User: The target is an HK97 gp10 family phage protein from Micromonosporaceae, possibly just one domain, and the binder is a nanobody.

Target: MARTKITFKPGALERIGRQAVEQFNAKMQPVMDEVFEECSGRPVGEVKPVLARHWTAGGGKPIPEPQLTRWAELISGGQRIVLRNGG

Starting nanobody: QVQLQESGGGLVQAGGSLRLSCAASGQTLSGYTVGWFRQAPGKEREFVALISKIGDRAYYADSVQGRFTISRDNAETTVYLQMNSLKPEDTAVYYCAATNYGRTTTASDYHYWGQGTQVTVSS

Co-folded model of the target and the binder:
């Protein structure tokens, strides 16, 4: 299965430390996997609203552009997004 | 192009079991959602079960939940439908289908189809 690793650091959690970012990303990874399950391979316009809704329902702040479009393009192309702590 | 071939159909008495296979020739089904659909005479094709692109998630129509199990082999070239506690209303031609989309129970979202295998359940 093709994968694209994305380093995501929610701003409020970066001030608390690496462990908090890791816990948030681990919690959100199932959310991203559900988006992939629901709509991978579909056109970007169908993926974007699904991604946006699941992300915020799962506790994330709205994803700003162009990041929302870039993530949706990966999912549309069949790439599973894996959230990482930046390394 | 993905070419799918079903096998394992046949005649079985009510309460019996059958295992259907769906094989992709010359390639894997990795990255595909694979579904089983069935069509009884005079009826429209209906969703039965699917196994998602992630491989471990299976989804079932309400009418078969608890009796049928869908799985994928380790090489991801074959998908199975284990059918237990079969009933006469399970009688149909069973079709295997694949799509590069995520989870869908809608037949028109599936891009590749097998030729079908007959399952007949006698009372």
């Amino acid at each position: 299965m093709a994968r694209t690793k994305i380093t995501f650091k929610p701003g409020a959690l970066e001030r608390i430390g690496r462990q908090a970012v890791e816990q948030f990303n681990a919690k959100m990874q199932p959310v991203m996997d559900e988006v992939f399950e629901e709509c991978s391979g579909r056109p970007v316009g169908e993926v974007k609203p699904v991604l946006a809704r699941h992300w915020t329902a799962g506790g994330g702040k709205p994803i700003p552009e162009p990041q929302l479009t870039r993530w949706a393009e990966l999912i549309s192309g069949g790439q599973r997004i894996v959230l990482r702590n930046g390394g | 192009q993905v070419q799918l071939q079903e096998s394992g159909g046949g005649l079985v008495q009510a309460g019996g079991s059958l295992r259907l296979s769906c094989a992709a020739s010359g390639q894997t089904l990795s990255g595909y959602t694979v579904g089983w659909f069935r069509q009884a005479p005079g009826k429209e094709r209906e969703f039965v079960a699917l196994i998602s692109k992630i491989g471990d998630r299976a989804y079932y129509a309400d009418s078969v939940q608890g009796r049928f199990t869908i799985s994928r082999d380790n090489a991801e070239t074959t998908v199975y439908l284990q059918m237990n506690s079969l009933k006469p209303e399970d009688t149909a031609v069973y079709y295997c289908a694949a799509t590069n989309y995520g989870r869908t129970t809608t037949a028109s979202d599936y891009h590749y189809w097998g030729q079908g295998t007959q399952v007949t359940v006698s009372s």

Where do they meet?

Advisor: At a target helix carrying Glu34, Phe36 and Glu37, and the following loop of Ser40, Gly41 and Arg42. The nanobody uses CDR2 and CDR3. Numbering is sequential along each chain, not by an antibody scheme. All structures and binding outcomes here are computed predictions, not measurements.

User: Binder Ser52 in CDR2 hydrogen-bonds to target Glu37. Binder Arg103 in CDR3 salt-bridges target Glu34, packs against Glu37 and shares a backbone hydrogen bond with it. Is S52D with R103S an improvement?

Advisor: No, a large predicted regression, with no reliable pose. Adding negative charge and removing positive charge probably both suit this acidic helix poorly. The starting design remains the parent, the best so far, on which each candidate builds.

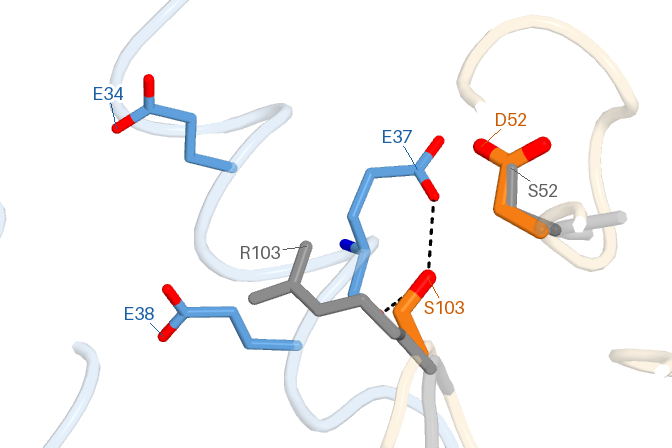
S52D and R103S near target Glu34 and Glu37, with old side chains gray, new ones orange and target residues blue. The close-ups each come from a single predicted structure, whose polar contacts are dashed; only those that persist from model to model count as bonds in the text.

User: Binder Lys53 rests on target Phe36 and hydrogen-bonds to Ser40, whose backbone pairs with binder Gly102. Do K53R and G102N strengthen binding?

Advisor: No, predicted binding is far worse, and the model cannot place the nanobody confidently. Arginine keeps the charge, so I suspect Asn102: closely paired backbones may leave no room for a side chain.

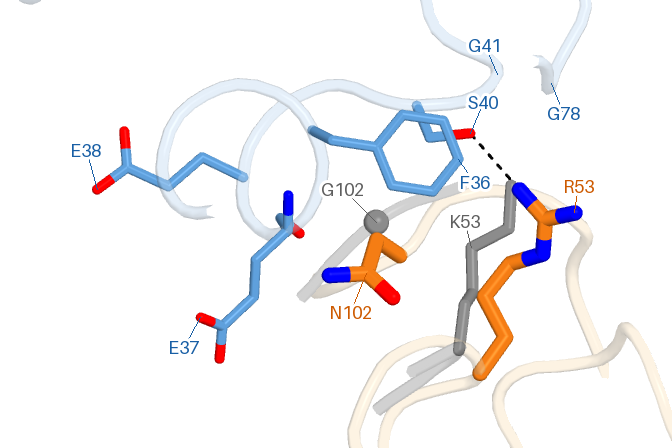
K53R and G102N near target Phe36 and Ser40.

User: Binder Asp109 in CDR3 salt-bridges target Arg42. Will K53R with D109E bind worse?

Advisor: No, it is predicted to bind better and becomes the parent. Arg53 keeps lysine's contacts and Glu109 keeps the salt bridge. Longer reach may help, though the contacts don't explain the gain. Arg53 is evidently tolerable, adding suspicion to Asn102.

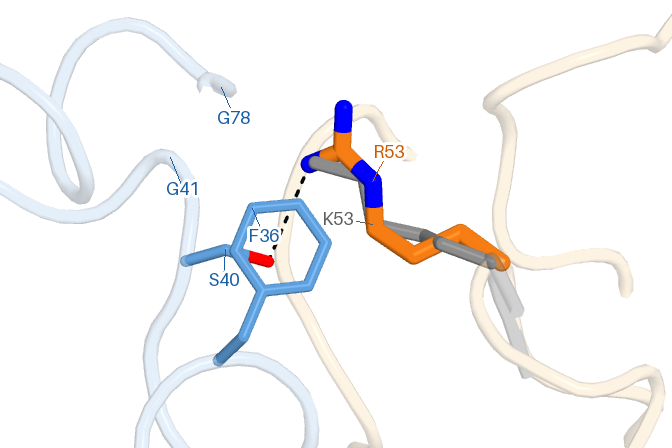
K53R beside target Phe36 and Ser40.

User: Would R103K and E109W, at the salt bridges to target Glu34 and Arg42, make the binder better?

Advisor: Probably not; it looks far worse, with no credible pose. Tryptophan cannot form a salt bridge, and lysine lacks arginine's broad hydrogen-bonding head, so both links may suffer.

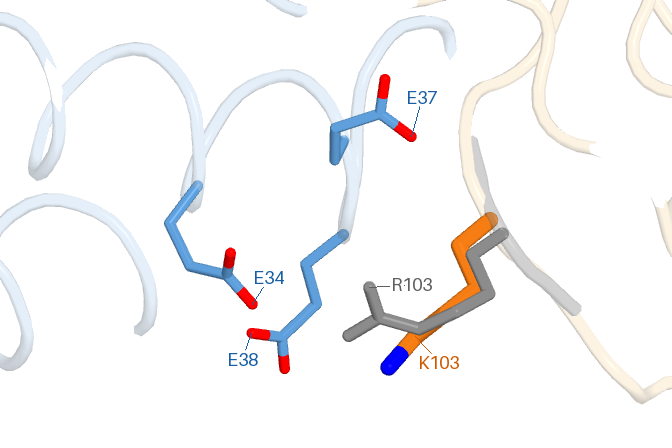
R103K near target Glu34, Glu37 and Glu38.

User: Binder Arg57 in CDR2 also salt-bridges target Glu34. Would R57A with R103Y hurt the grip?

Advisor: Yes, predicted binding weakens sharply, and no dependable pose emerges. Glu34 presumably loses both positive partners at once.

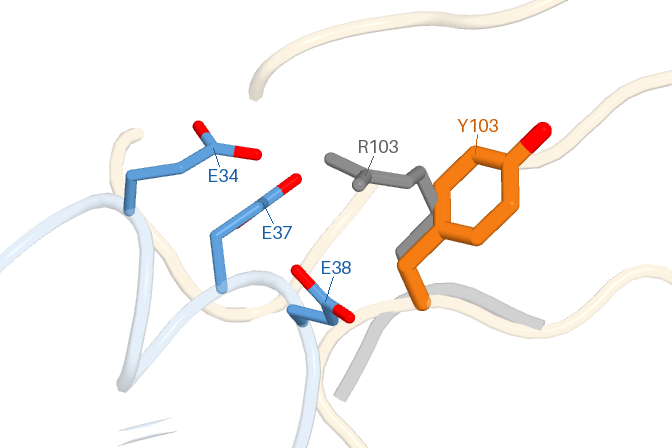
R103Y laid onto the parent's pose, near target Glu34 and Glu37.

User: G102D and R103E change the binder residues that bond to the backbone of target Ser40 and Glu37. Keep or drop?

Advisor: Drop them; predicted binding suffers badly and the placement is uncertain. Two new carboxylates facing an acidic helix would likely be repelled.

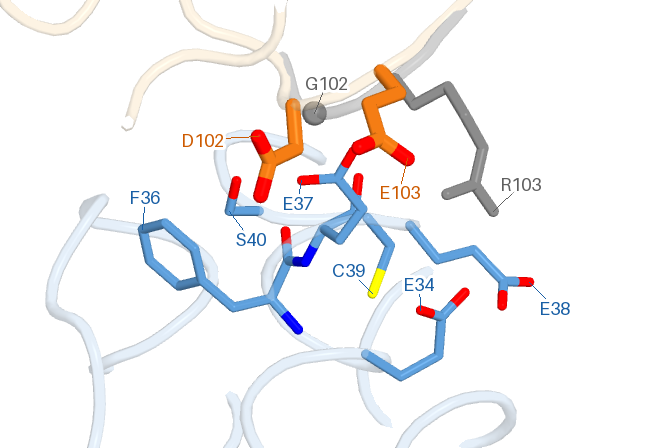
G102D and R103E laid onto the parent's pose, near target Glu34, Glu37 and Ser40.

User: Binder Arg53 touches target Phe36 and Ser40, while binder Tyr101 in CDR3 lies against Gly41 and Arg42. Is R53M with Y101F an improvement?

Advisor: No, a predicted regression. Met53 retains Phe36 but loses the Ser40 hydrogen bond, and Phe101 retains only Gly41. Binder Arg57 gains a salt bridge to target Glu37, which apparently doesn't compensate. The polar ends of the old side chains may matter.

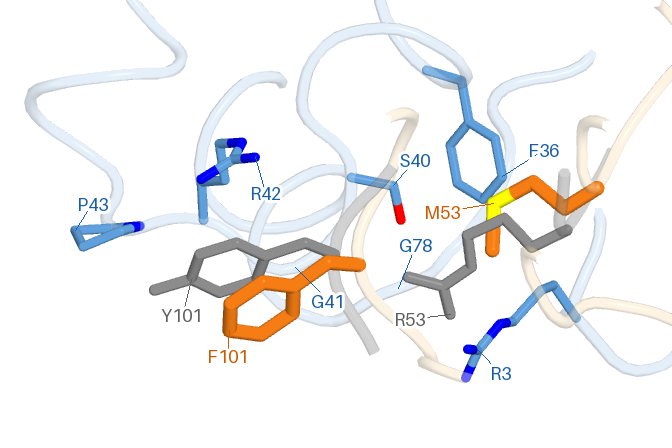
R53M and Y101F near target Phe36, Ser40, Gly41 and Arg42.

User: Do G102H and R103K, where CDR3 meets target Ser40, Glu37 and Glu34, improve binding?

Advisor: No, the prediction is much worse, without a trustworthy pose. Histidine may crowd the backbone pairing, and lysine may be a poor substitute despite its charge.

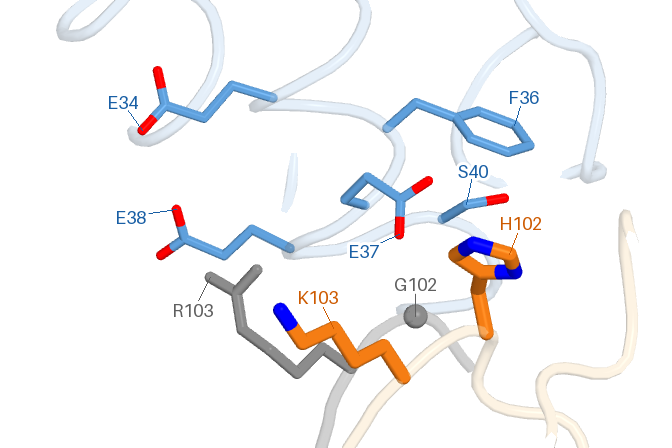
G102H and R103K near target Glu34, Glu37 and Ser40.

User: In the parent, binder Arg57 salt-bridges target Glu34 and binder Tyr59 hydrogen-bonds to Glu37. Will R57G with Y59R bind worse?

Advisor: Yes, worse in the prediction. Neither new residue holds a lasting contact, although binder Ile54 gains a backbone hydrogen bond to target Glu37. Positive charge seems useful only where it reaches a partner.

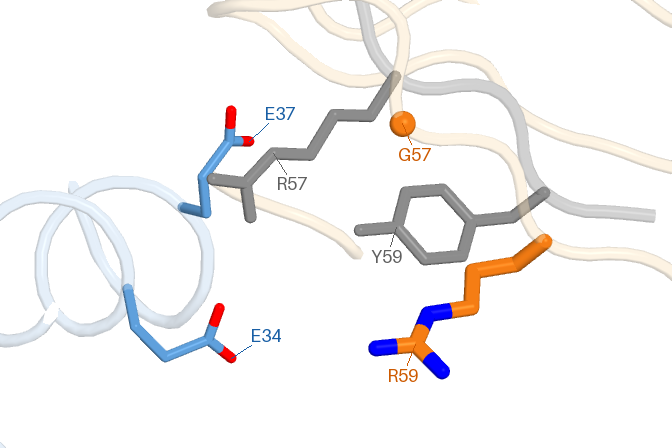
R57G and Y59R near target Glu34 and Glu37.

User: In CDR2, Ile54 packs against target Phe36 and Arg80, and Asp56 has no stable contact. Would I54T with D56G make the binder better?

Advisor: Probably, yes; predicted binding improves, making this the parent. Thr54 keeps Phe36 and hydrogen-bonds to target Glu37, while Gly56 makes no steady contact. Binder Arg57 and Arg103 gain packing on target Glu37 and Glu38, respectively. The new bond or the removal of negative charge could be responsible.

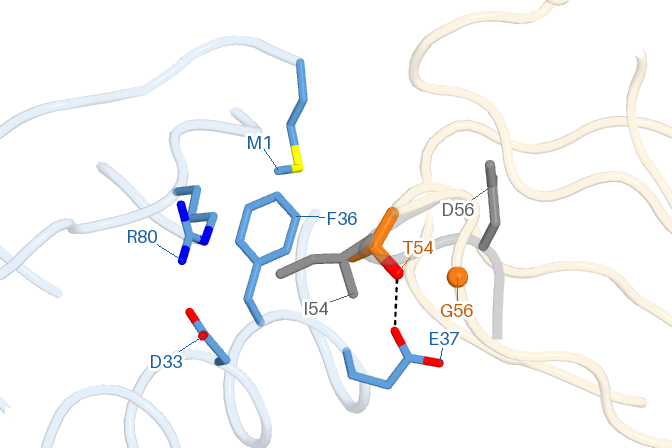
I54T and D56G near target Phe36, Glu37 and Arg80.

User: Binder Tyr101 covers target Gly41 and Arg42, and binder Arg103 now touches Glu34, Glu37 and Glu38. Would Y101V with R103K hurt?

Advisor: Yes, modelled binding weakens greatly, with no convincing pose. Valine probably covers too little of the loop. Lys103 has also fared badly with every partner so far, suggesting charge alone is insufficient.

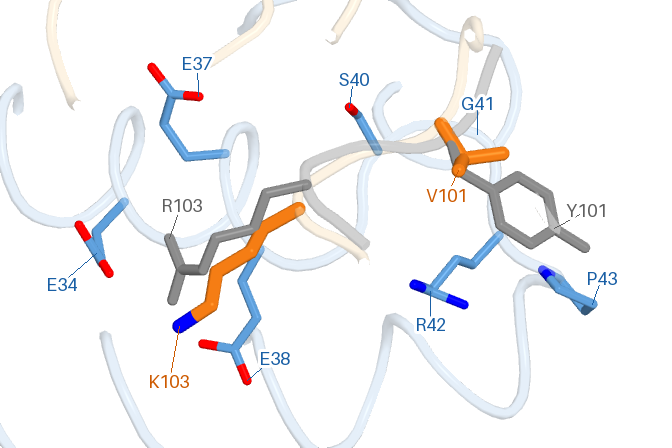
Y101V and R103K near target Glu34, Glu37, Gly41 and Arg42.

User: Binder Arg53 and Thr54 both touch target Phe36, and hydrogen-bond to Ser40 and Glu37, respectively. Keep or drop R53K with T54L?

Advisor: Either way; predicted binding hardly shifts, so the parent stays. Lys53 matches arginine's contacts. Leu54 spreads across target Met1, Asp33, Phe36, Glu37 and Arg80 but gives up the hydrogen bond, and binder Arg103 loses Glu38. Gains and losses may cancel.

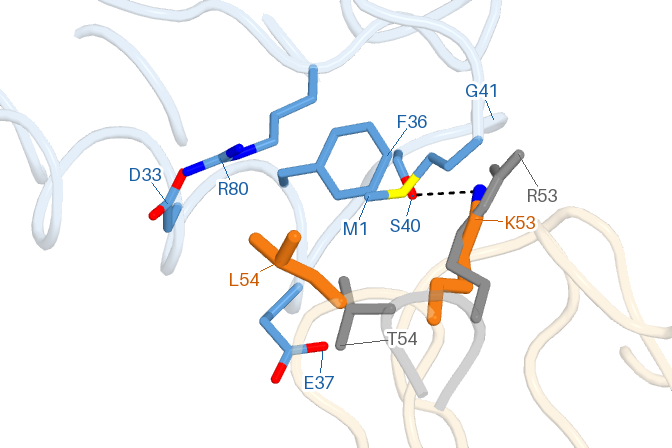
R53K and T54L near target Asp33, Phe36, Glu37 and Ser40.

User: Binder Ser52 bonds to target Glu37, and binder Gly102 to Ser40. Is S52R with G102T an improvement?

Advisor: No, a large predicted regression, leaving the pose unresolved. Arginine complements the helix's charge, but both replacements add bulk where small residues probably fit closely.

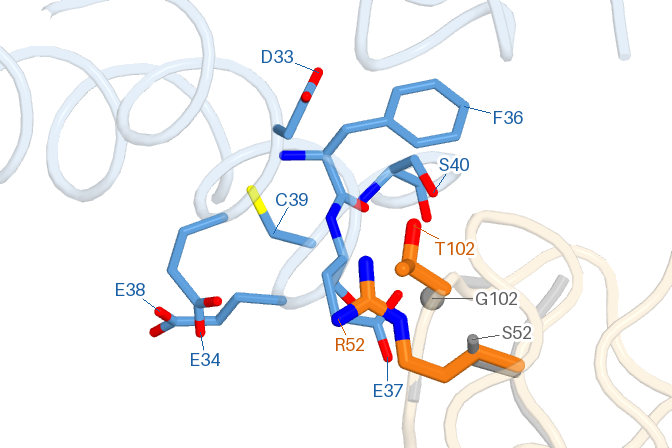
S52R and G102T laid onto the parent's pose, near target Glu37 and Ser40.

User: Binder Ser52 and Thr54 both hydrogen-bond to target Glu37. Do S52N and T54L strengthen binding?

Advisor: No, it is predicted to bind worse. Asn52 still bonds to Glu37 and also packs against it, but Leu54 touches only target Met1, Asp33 and Phe36. Leucine was tolerated alongside Lys53, so the larger asparagine may be shifting the loop.

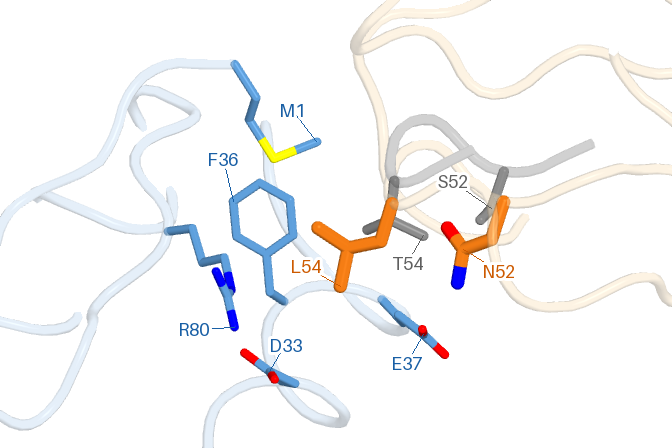
S52N and T54L near target Asp33, Phe36 and Glu37.

User: Will S52T with R103G bind worse, given that both old residues bond to target Glu37 and Arg103 also reaches Glu34 and Glu38?

Advisor: Yes, far worse by prediction, with no firm pose. Threonine keeps a hydroxyl, so the likelier cause is glycine, which removes the salt bridge and may loosen CDR3.

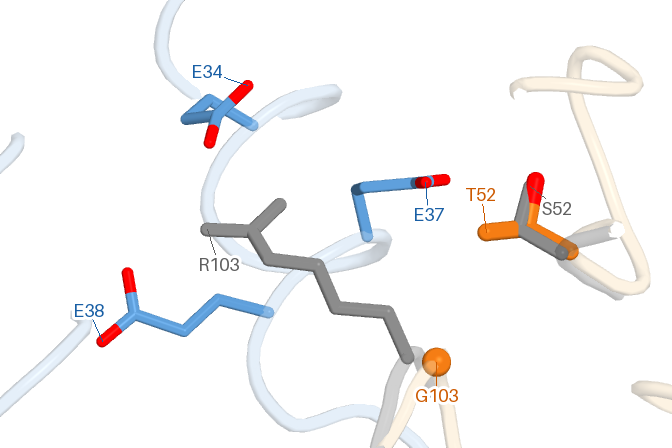
S52T and R103G laid onto the parent's pose, near target Glu34 and Glu37.

User: Neither Gly31 in CDR1 nor Gly55 in CDR2 steadily touches the target. Would G31S with G55I make the binder better?

Advisor: Probably, yes; the predicted gain is large, and this becomes the parent. Ile55 packs against target Asp33, Phe36 and Glu37, and binder Arg103 regains packing on Glu37. Binder Arg53 loses its hydrogen bond to Ser40, and Thr54 and Tyr59 lose theirs to Glu37. Burying more of the helix plausibly outweighs that. Ser31 makes no lasting contact, though an indirect contribution is possible.

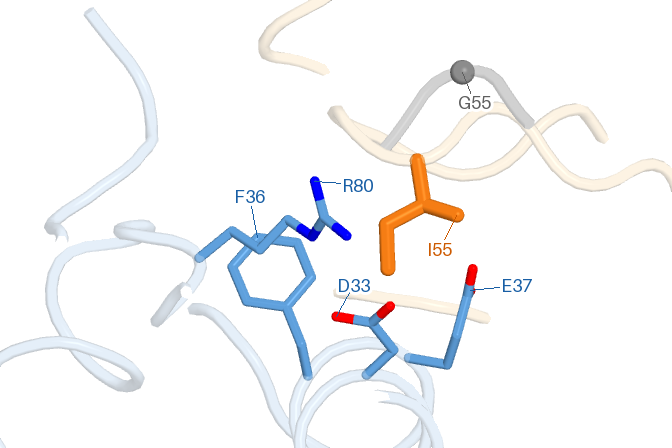
G55I near target Asp33, Phe36 and Glu37, with the old binder laid onto the new pose.

User: Binder Thr54 now packs against target Ala2, Phe36 and Arg80, while binder Arg103 holds Glu34 and Glu37. Would T54S with R103D hurt?

Advisor: Yes, predicted binding falls steeply and the pose becomes unreliable. Aspartate likely repels the glutamates, and serine loses a methyl group available for packing.

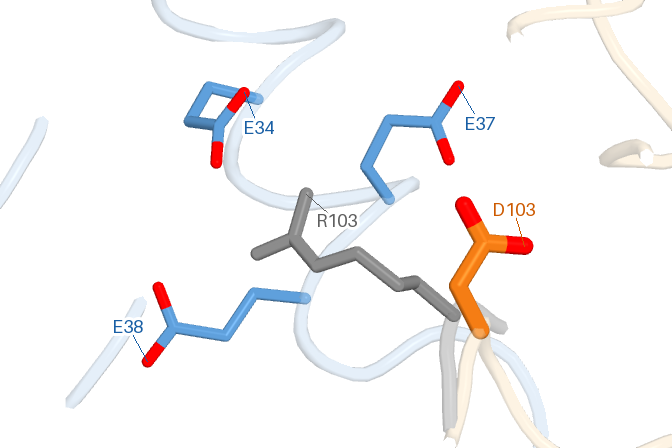
R103D laid onto the parent's pose, near target Glu34, Glu37 and Glu38.

User: Which design is best overall?

Advisor: The one carrying G31S, K53R, I54T, G55I, D56G and D109E. It has a confidently modelled interface and is predicted to bind far better than the start.

Final nanobody: QVQLQESGGGLVQAGGSLRLSCAASGQTLSSYTVGWFRQAPGKEREFVALISRTIGRAYYADSVQGRFTISRDNAETTVYLQMNSLKPEDTAVYYCAATNYGRTTTASEYHYWGQGTQVTVSS

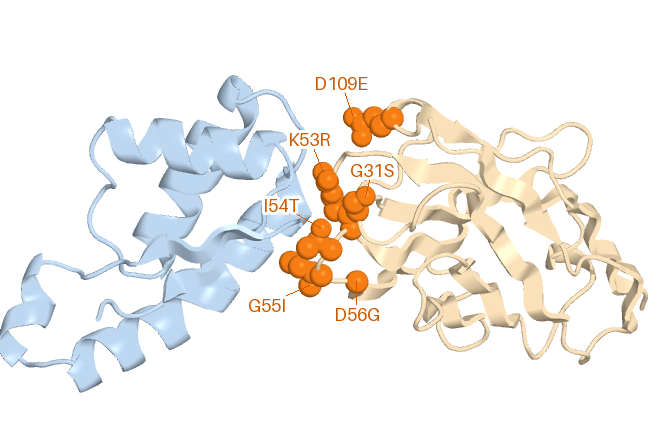
The final complex, with target pale blue, binder pale orange and side chains that differ from the start as orange spheres.

User: What does this target want from a binder?

Advisor: The predictions favor binder Arg57 and Arg103 against target Glu34 and Glu37, with small, polar Ser52 bonding to Glu37. Around target Phe36, they favor a long basic residue at binder position 53, threonine or possibly leucine at 54, and hydrophobic isoleucine at 55. Along the target loop, they favor binder Tyr101 over Gly41 and Arg42, Gly102 against the Ser40 backbone, and an acidic residue at 109 for Arg42.

Replacements came in pairs, so individual roles are inferred. Still, the predictions argue against acids facing the helix, extra bulk at binder positions 52 and 102, and replacing Arg103, even with lysine.